Mutations in a nanobody directed at a Pseudomonas DUF1311 protein

The target was a DUF1311 domain-containing protein from Pseudomonas: MPINESTNPYVANSDAIKHCQALFLEADRLSDQAYSVLDEPFSSQTMLKFSLAKKCADEKYRQAWQAWLLARENAQ

The starting nanobody, numbered sequentially rather than by an antibody scheme, was: QVQLVESGGGLVQPGGSLRLSCVASGFTLSDPSYIFYGWFRQAPGKEREGLSLITADSSGATSYSDSVKGRFTISRDNAKNTVYLQMNSLKPEDTAVYYCVANLNTPPSSNNYWGQGTQVTVSS

Co-folded model of the target and the binder:
């Protein structure tokens, strides 16, 4: 049975990888929410909304990358 | 030392155009510590008013207030470390001091750096 274009002949710890995937999906969702604020007319309120939403998304990305590094270390 | 220095202000007739520049020093516009750059203005006796924002990331997404949308364009040139505001169809109501702002993504500090401003006067 041939493997498709993505050739990964082994499955790493699926719980750690699923956790990483969930964090990246949540980070992407928060980023999309942040950028949707920019569709509103700019004001001091939208500036505050965007800054806070973007900081939240960036923090979630940092968490996701940390979890990914741990998952890669444990798969070795 | 972080600095933002605006230039390009002056006296212009109604209907005219100006381009403001905001030169950054002490950091680069691509630095991931920054969330966005923007332009604000303040006329005498009025509160500071937000005009436009451009994101610091590679998307370069922009947003405009209703008062300037369609007339003003924010842009940046990372090679020159400069943020611009192209102002067209200027009106006497646009008379103000214009400020550049950089929004920083670092806790715990409150997180805007402001330039000293450049005066724009629209008068016949």
């Amino acid at each position: 049975m041939p493997i498709n274009e993505s050739t990964n002949p082994y499955v790493a710890n699926s719980d750690a990888i699923k956790h990483c995937q969930a964090l990246f999906l949540e980070a992407d969702r928060l980023s999309d929410q942040a950028y949707s604020v920019l569709d509103e007319p700019f004001s001091s309120q939208t500036m505050l909304k965007f800054s806070l939403a973007k900081k939240c998304a960036d923090e979630k990305y940092r968490q996701a990358w940390q979890a990914w590094l741990l998952a890669r270390e444990n798969a070795q | 030392q972080v600095q933002l220095v605006e230039s390009g202000g002056g006296l212009v007739q109604p209907g005219g155009s100006l381009r403001l520049s905001c030169v950054a020093s002490g950091f680069t516009l691509s630095d991931p510590s920054y969330i966005f750059y923007g332009w604000f203005r303040q006329a005498p006796g009025k509160e500071r008013e937000g005009l436009s924002l451009i994101t610091a990331d590679s998307s370069g997404a922009t947003s405009y207030s209703d008062s300037v949308k369609g007339r003003f364009t924010i842009s940046r040139d990372n090679a020159k470390n400069t943020v611009y505001l192209q102002m067209n169809s200027l009106k006497p109501e646009d008379t103000a001091v214009y400020y550049c702002v950089a929004n920083l993504n670092t806790p715990p500090s409150s997180n805007n750096y402001w330039g000293q401003g450049t005066q724009v006067t629209v008068s016949s």

Every structure and binding effect described here was predicted by computer, not measured.

The first step was S110T in the nanobody's CDR3, where serine had made no lasting contact with the target. Predicted binding was stronger, and the mutation was kept. T110 hydrogen-bonded to target S51 and lay against target K55, while in CDR2, D57 gained a salt bridge to target K54 and S59 a hydrogen bond to target Y35. Threonine's added methyl group probably supplied packing surface and helped orient the hydroxyl.

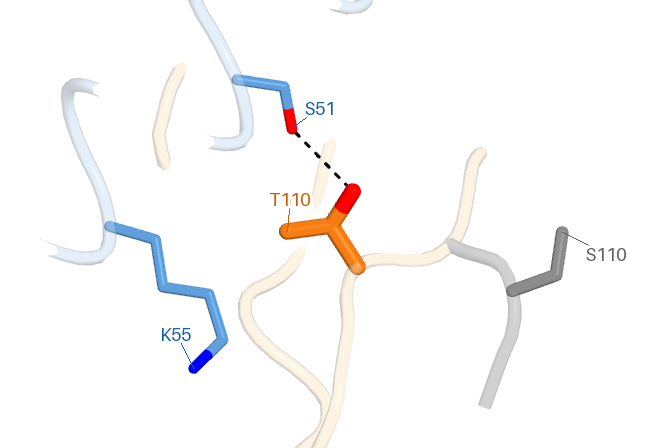
S110T near target S51 and K55, with the old binder laid onto the new pose, the old side chain in gray, the new one in orange and target residues in blue. Dashes in these pictures mark polar contacts in a single prediction; the discussion ignores those that don't recur across predictions.

The second step combined D57Y and S59M in CDR2. Both original residues hydrogen-bonded to target Y35, and D57 also paired with target K54. The result was a large predicted loss against the best design so far, and the pair was dropped. No reliable complex could be modelled. Replacing two small polar groups with bulky ones plausibly broke those bonds and crowded the helix, though neither mutation could be blamed individually.

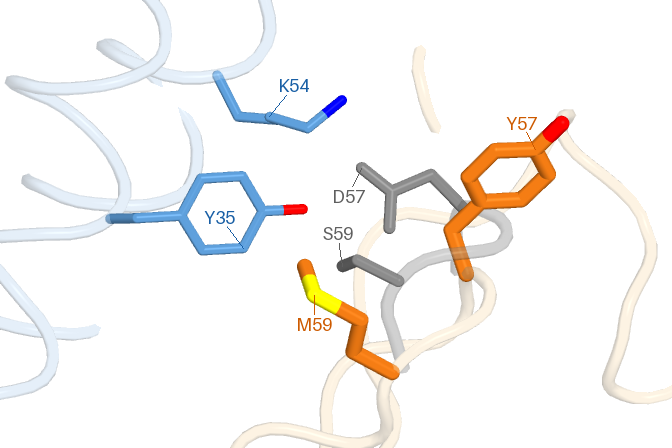
D57Y and S59M, shown with target Y35 and K54.

Next, T55G removed a CDR2 side chain that rested against target Y35 and F50. The variant was a poorer predicted binder and was set aside. Glycine kept no steady contact, so the two aromatic rings presumably lost a useful packing partner.

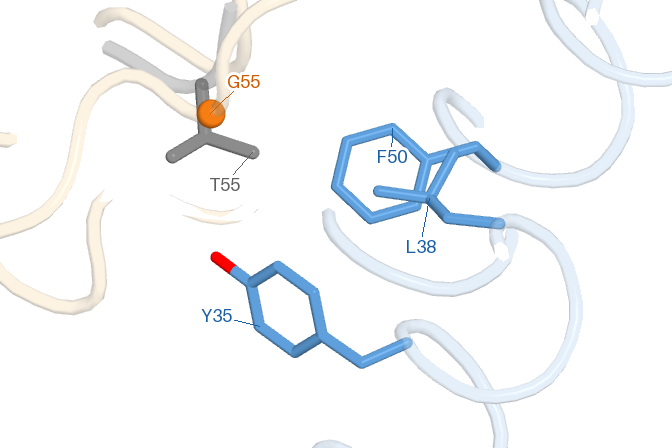
T55G beside target Y35, L38 and F50.

T55N exchanged the same threonine, next to target Y35 and F50, for asparagine. This was far inferior by the score, and threonine stayed. The nanobody's placement became uncertain. A longer, more polar side chain may have fitted badly against this largely nonpolar patch.

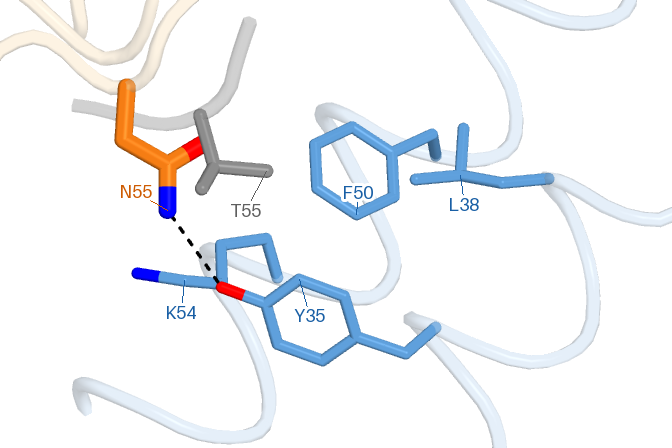
T55N with target Y35, L38, F50 and K54.

The fifth step, N105F, changed a CDR3 asparagine that lay against target K55. It was predicted to diminish binding greatly and was not retained. With no trustworthy pose to inspect, one could only infer that the site was poorly suited to a large nonpolar group in place of a small amide.

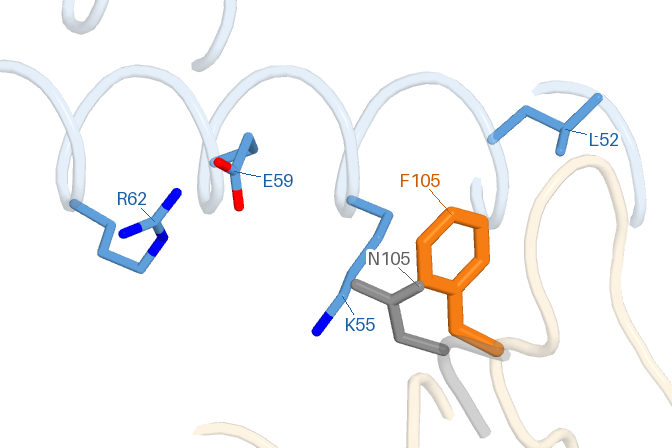
N105F among target L52, K55, E59 and R62.

Nearby in CDR3, N103R replaced an asparagine that hydrogen-bonded to target S51. Predicted binding was much weaker, so asparagine remained. The model settled on no convincing arrangement. Arginine can donate hydrogen bonds, but it was probably too long for a position served by a compact amide.

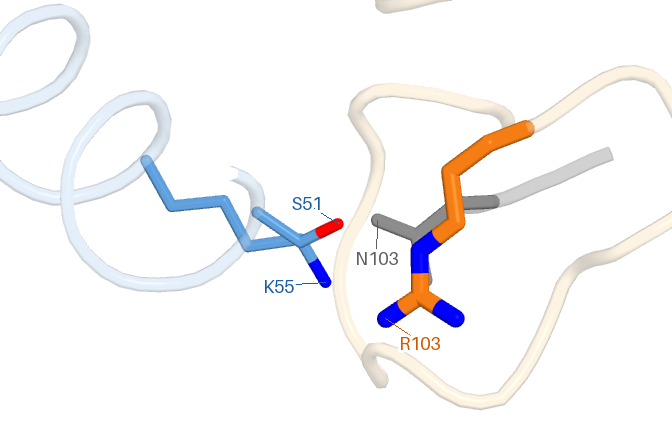
N103R near target S51 and K55.

I35V shortened a CDR1 residue that touched target F50, K54 and K55. Predicted binding was essentially unchanged, and the best design so far kept isoleucine. Valine still met target F50 and K54, though not K55. Binder F40 gained contact with target S44 and binder N105 bonded to target D58, while the binder's D57 salt bridge and S59 hydrogen bond disappeared. These shifts may have offset one another.

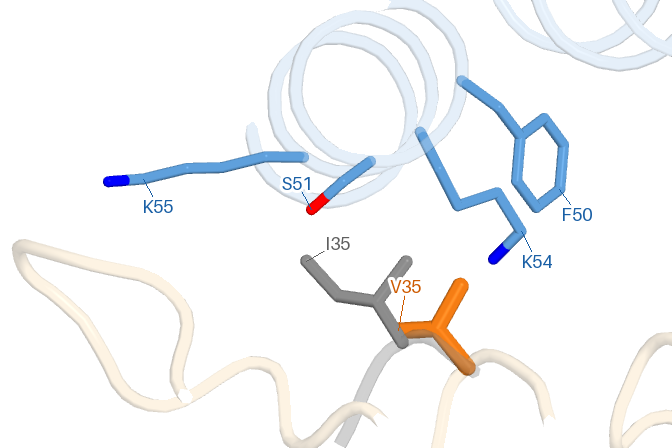
I35V with target F50, S51, K54 and K55.

The eighth step introduced P107L and P108T, replacing two CDR3 prolines that only grazed target K55. The pair brought a predicted gain and joined S110T in the best design so far. L107 reached target R62, T108 remained marginal, and the backbone of binder T106 hydrogen-bonded to target K55. The binder gave up the I35 contact with that lysine, the D57 salt bridge and the S59 hydrogen bond. Removing the prolines may have let the loop settle along the helix, but the two contributions were not separated.

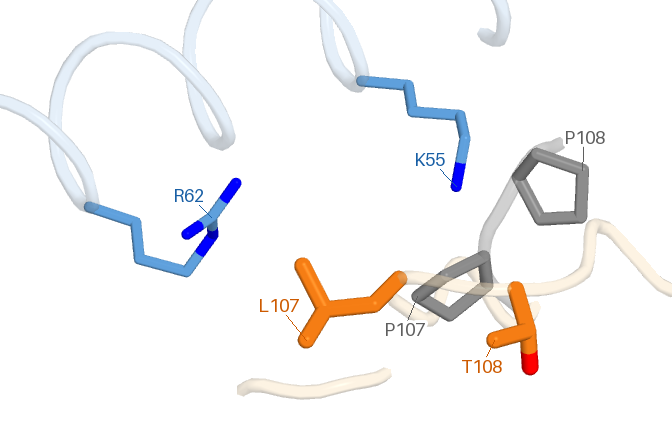
P107L and P108T near target K55 and R62, with the old binder superimposed on the new pose.

N103K then put lysine in place of the CDR3 asparagine bonded to target S51. The variant was a much poorer predicted binder and was discarded. Lysine scarcely reached that serine, and binder S63 lost its packing against target F42. As with arginine, a long charged chain seemed unable to reproduce the amide's geometry.

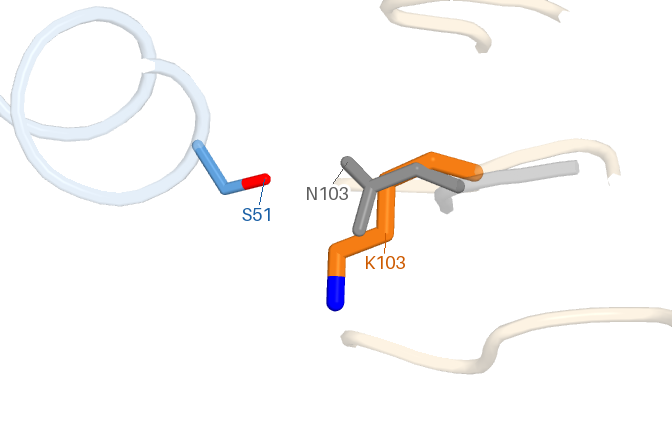
N103K beside target S51.

The tenth step paired N105L with N112R in CDR3. By then N105 hydrogen-bonded to the backbone of target S51, while N112 only brushed target M47. The pair was inferior by the score and was not adopted. L105 lay against target K55 and R112 against target M47, and binder I35 shifted from target F50 to S51. The added packing perhaps failed to repay the lost hydrogen bond, in keeping with N105F, although the arginine could also have contributed.

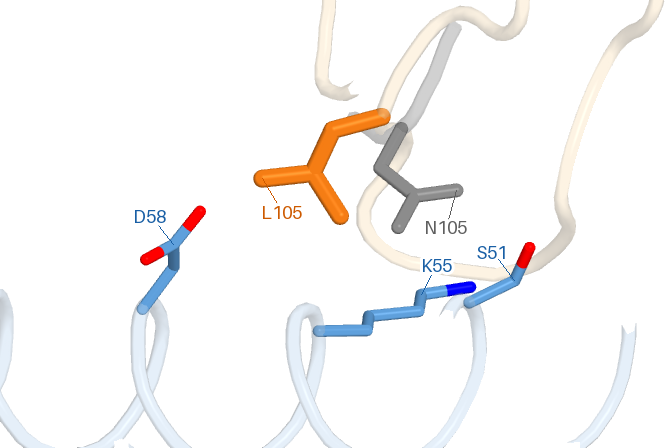
N105L with target S51, K55 and D58.

T55A trimmed the CDR2 threonine that contacted target Y35 and F50. A large predicted loss followed, and the mutation was rejected. Alanine retained Y35 but not F50, suggesting that it was too small to span both rings. The contacts did not explain why it cost more than glycine had in an earlier background.

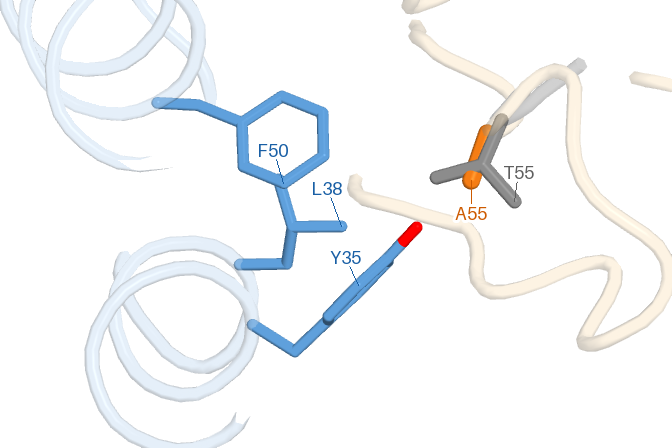
T55A near target Y35, L38 and F50.

L53F and D57G came together in CDR2, where leucine nestled against target L38 and F42 and aspartate bonded to target Y35. Predicted binding was far weaker, and neither was kept. No dependable pose emerged. Phenylalanine may have overfilled the hydrophobic site, glycine could not supply the side-chain hydrogen bond, and either might have accounted for the result.

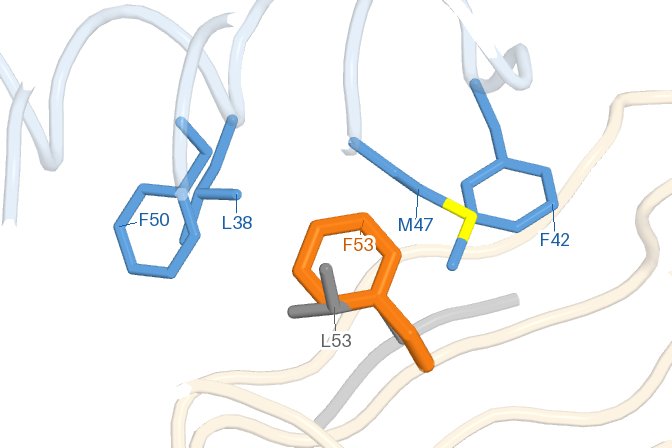
L53F among target L38, F42, M47 and F50.

In the thirteenth step, N103L substituted a nonpolar residue of similar size for the CDR3 asparagine bonded to target S51. It was predicted to diminish binding sharply and was dropped. Leucine hardly touched the serine, and binder S63 again lost its packing on target F42. Together with the arginine and lysine variants, this suggested that the position needed both compactness and hydrogen-bonding ability.

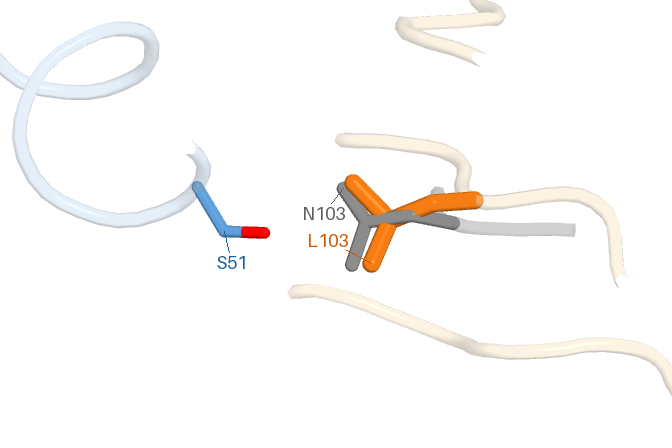
N103L next to target S51.

I35P changed the CDR1 isoleucine, which at this point rested on target F50 and K54. The variant was a better predicted binder and became the best design so far. Proline made only a glancing contact with target K54, so direct packing did not explain the gain. Its constrained backbone may have favored a loop shape that positioned the neighboring binder residue F36.

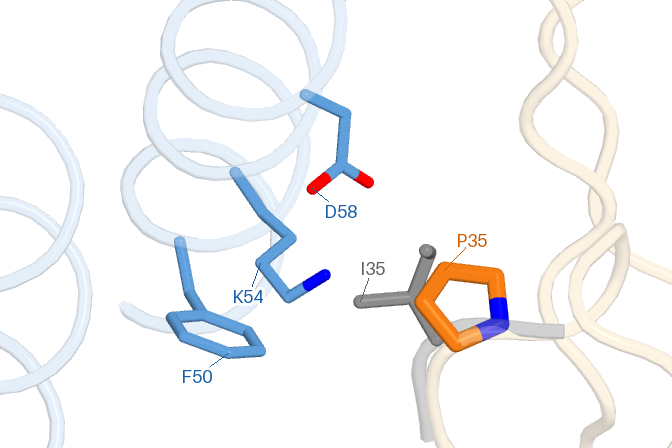
I35P with target F50, K54 and D58.

The fifteenth step combined T55V and T62I in CDR2. T55 lay against target Y35 and F50, and T62 just skimmed target L38. There was a predicted loss, and both threonines stayed. Valine preserved the two aromatic contacts, whereas I62 had no persistent partner. Because valine nearly matches threonine in shape, the hydroxyl at position 55 may have mattered, but the second mutation left this open.

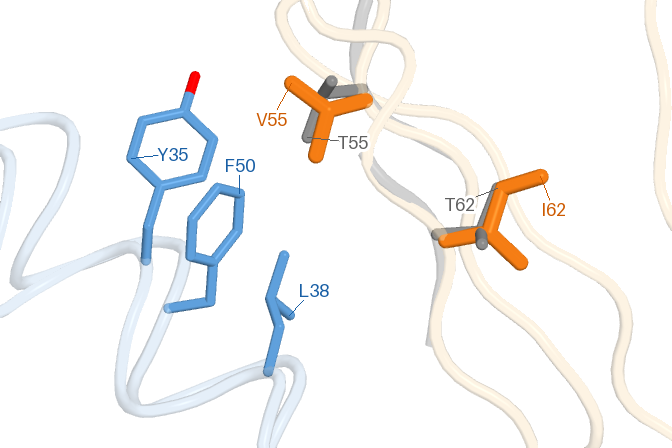
T55V and T62I near target Y35, L38 and F50.

T62G alone removed the CDR2 side chain at the fringe of target L38. Predicted binding was weaker, and the mutation was set aside. Glycine made no stable contact, and the surrounding interface rearranged. Binder P35 gained target F50, and binder F36 gained target L38 and F42 but left S51. Binder F40 and T55 parted from target S44 and F50, respectively. T62 may therefore have supported the nanobody's local structure more than it engaged the target.

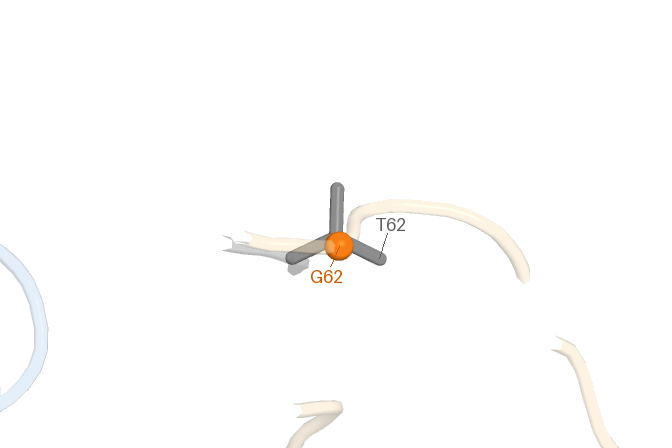
T62G with the old binder overlaid on the new pose and no target residue close enough to draw.

F36V replaced a CDR1 phenylalanine that spanned target M47, F50 and S51. The variant was far inferior by the score and was not kept. Valine still touched M47 and F50, but binder F40 lost target F42 and M47, and binder S63 lost its bond to the backbone of target E40. New contacts, from binder L53 to target T46 and M47 and from binder S65 to target F42, did not compensate. The large ring probably helped seat the target against the framework.

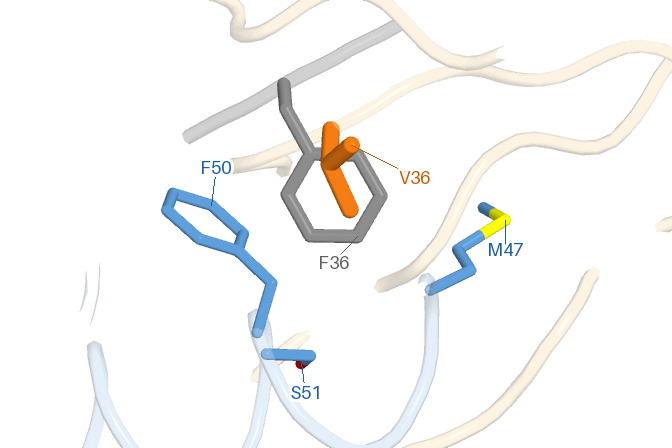
F36V beside target M47, F50 and S51.

The best design overall carried I35P, P107L, P108T and S110T. It was a far better predicted binder than the starting nanobody, and its interface was modelled with confidence. Its sequence was: QVQLVESGGGLVQPGGSLRLSCVASGFTLSDPSYPFYGWFRQAPGKEREGLSLITADSSGATSYSDSVKGRFTISRDNAKNTVYLQMNSLKPEDTAVYYCVANLNTLTSTNNYWGQGTQVTVSS

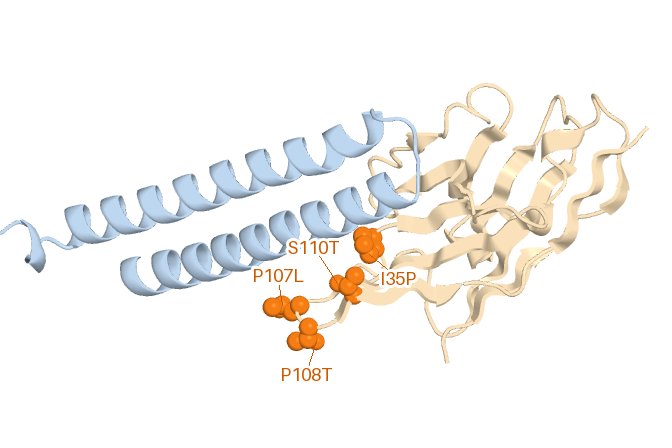
The whole final complex, with the target in pale blue, the binder in pale orange and the side chains that differ from the start as orange spheres.

Taken together, the predictions favored a binder that covered the target's nonpolar surface at Y35, L38, F42, M47 and F50 with closely fitted side chains. On the nanobody these were the aromatic F36 and F40, together with L53, T55 and A61. Position 36 preferred its ring to valine, and position 55 preferred threonine to glycine, alanine or asparagine. Hydrogen bonds bordered this patch, from binder D57 to target Y35 and from binder S63 and the Y64 backbone to the target backbone at L38, E40 and F42, with binder D66 resting on target P41. The framework contacts were never tested by mutation.

Along the target helix from S51 to R62, the predictions favored compact polar residues at binder positions 103, 105 and 110, although N103 and T110 were not among the main contacts of the final model. They also favored the binder's L107 and T108 pair, with leucine reaching target R62, and proline at binder position 35 despite its sparse contact. The changes to avoid in the binder were long charged or nonpolar residues at 103, a bulky nonpolar group at 105, smaller side chains at 36, 55 or 62 and, on the evidence of paired mutations only, replacement of D57.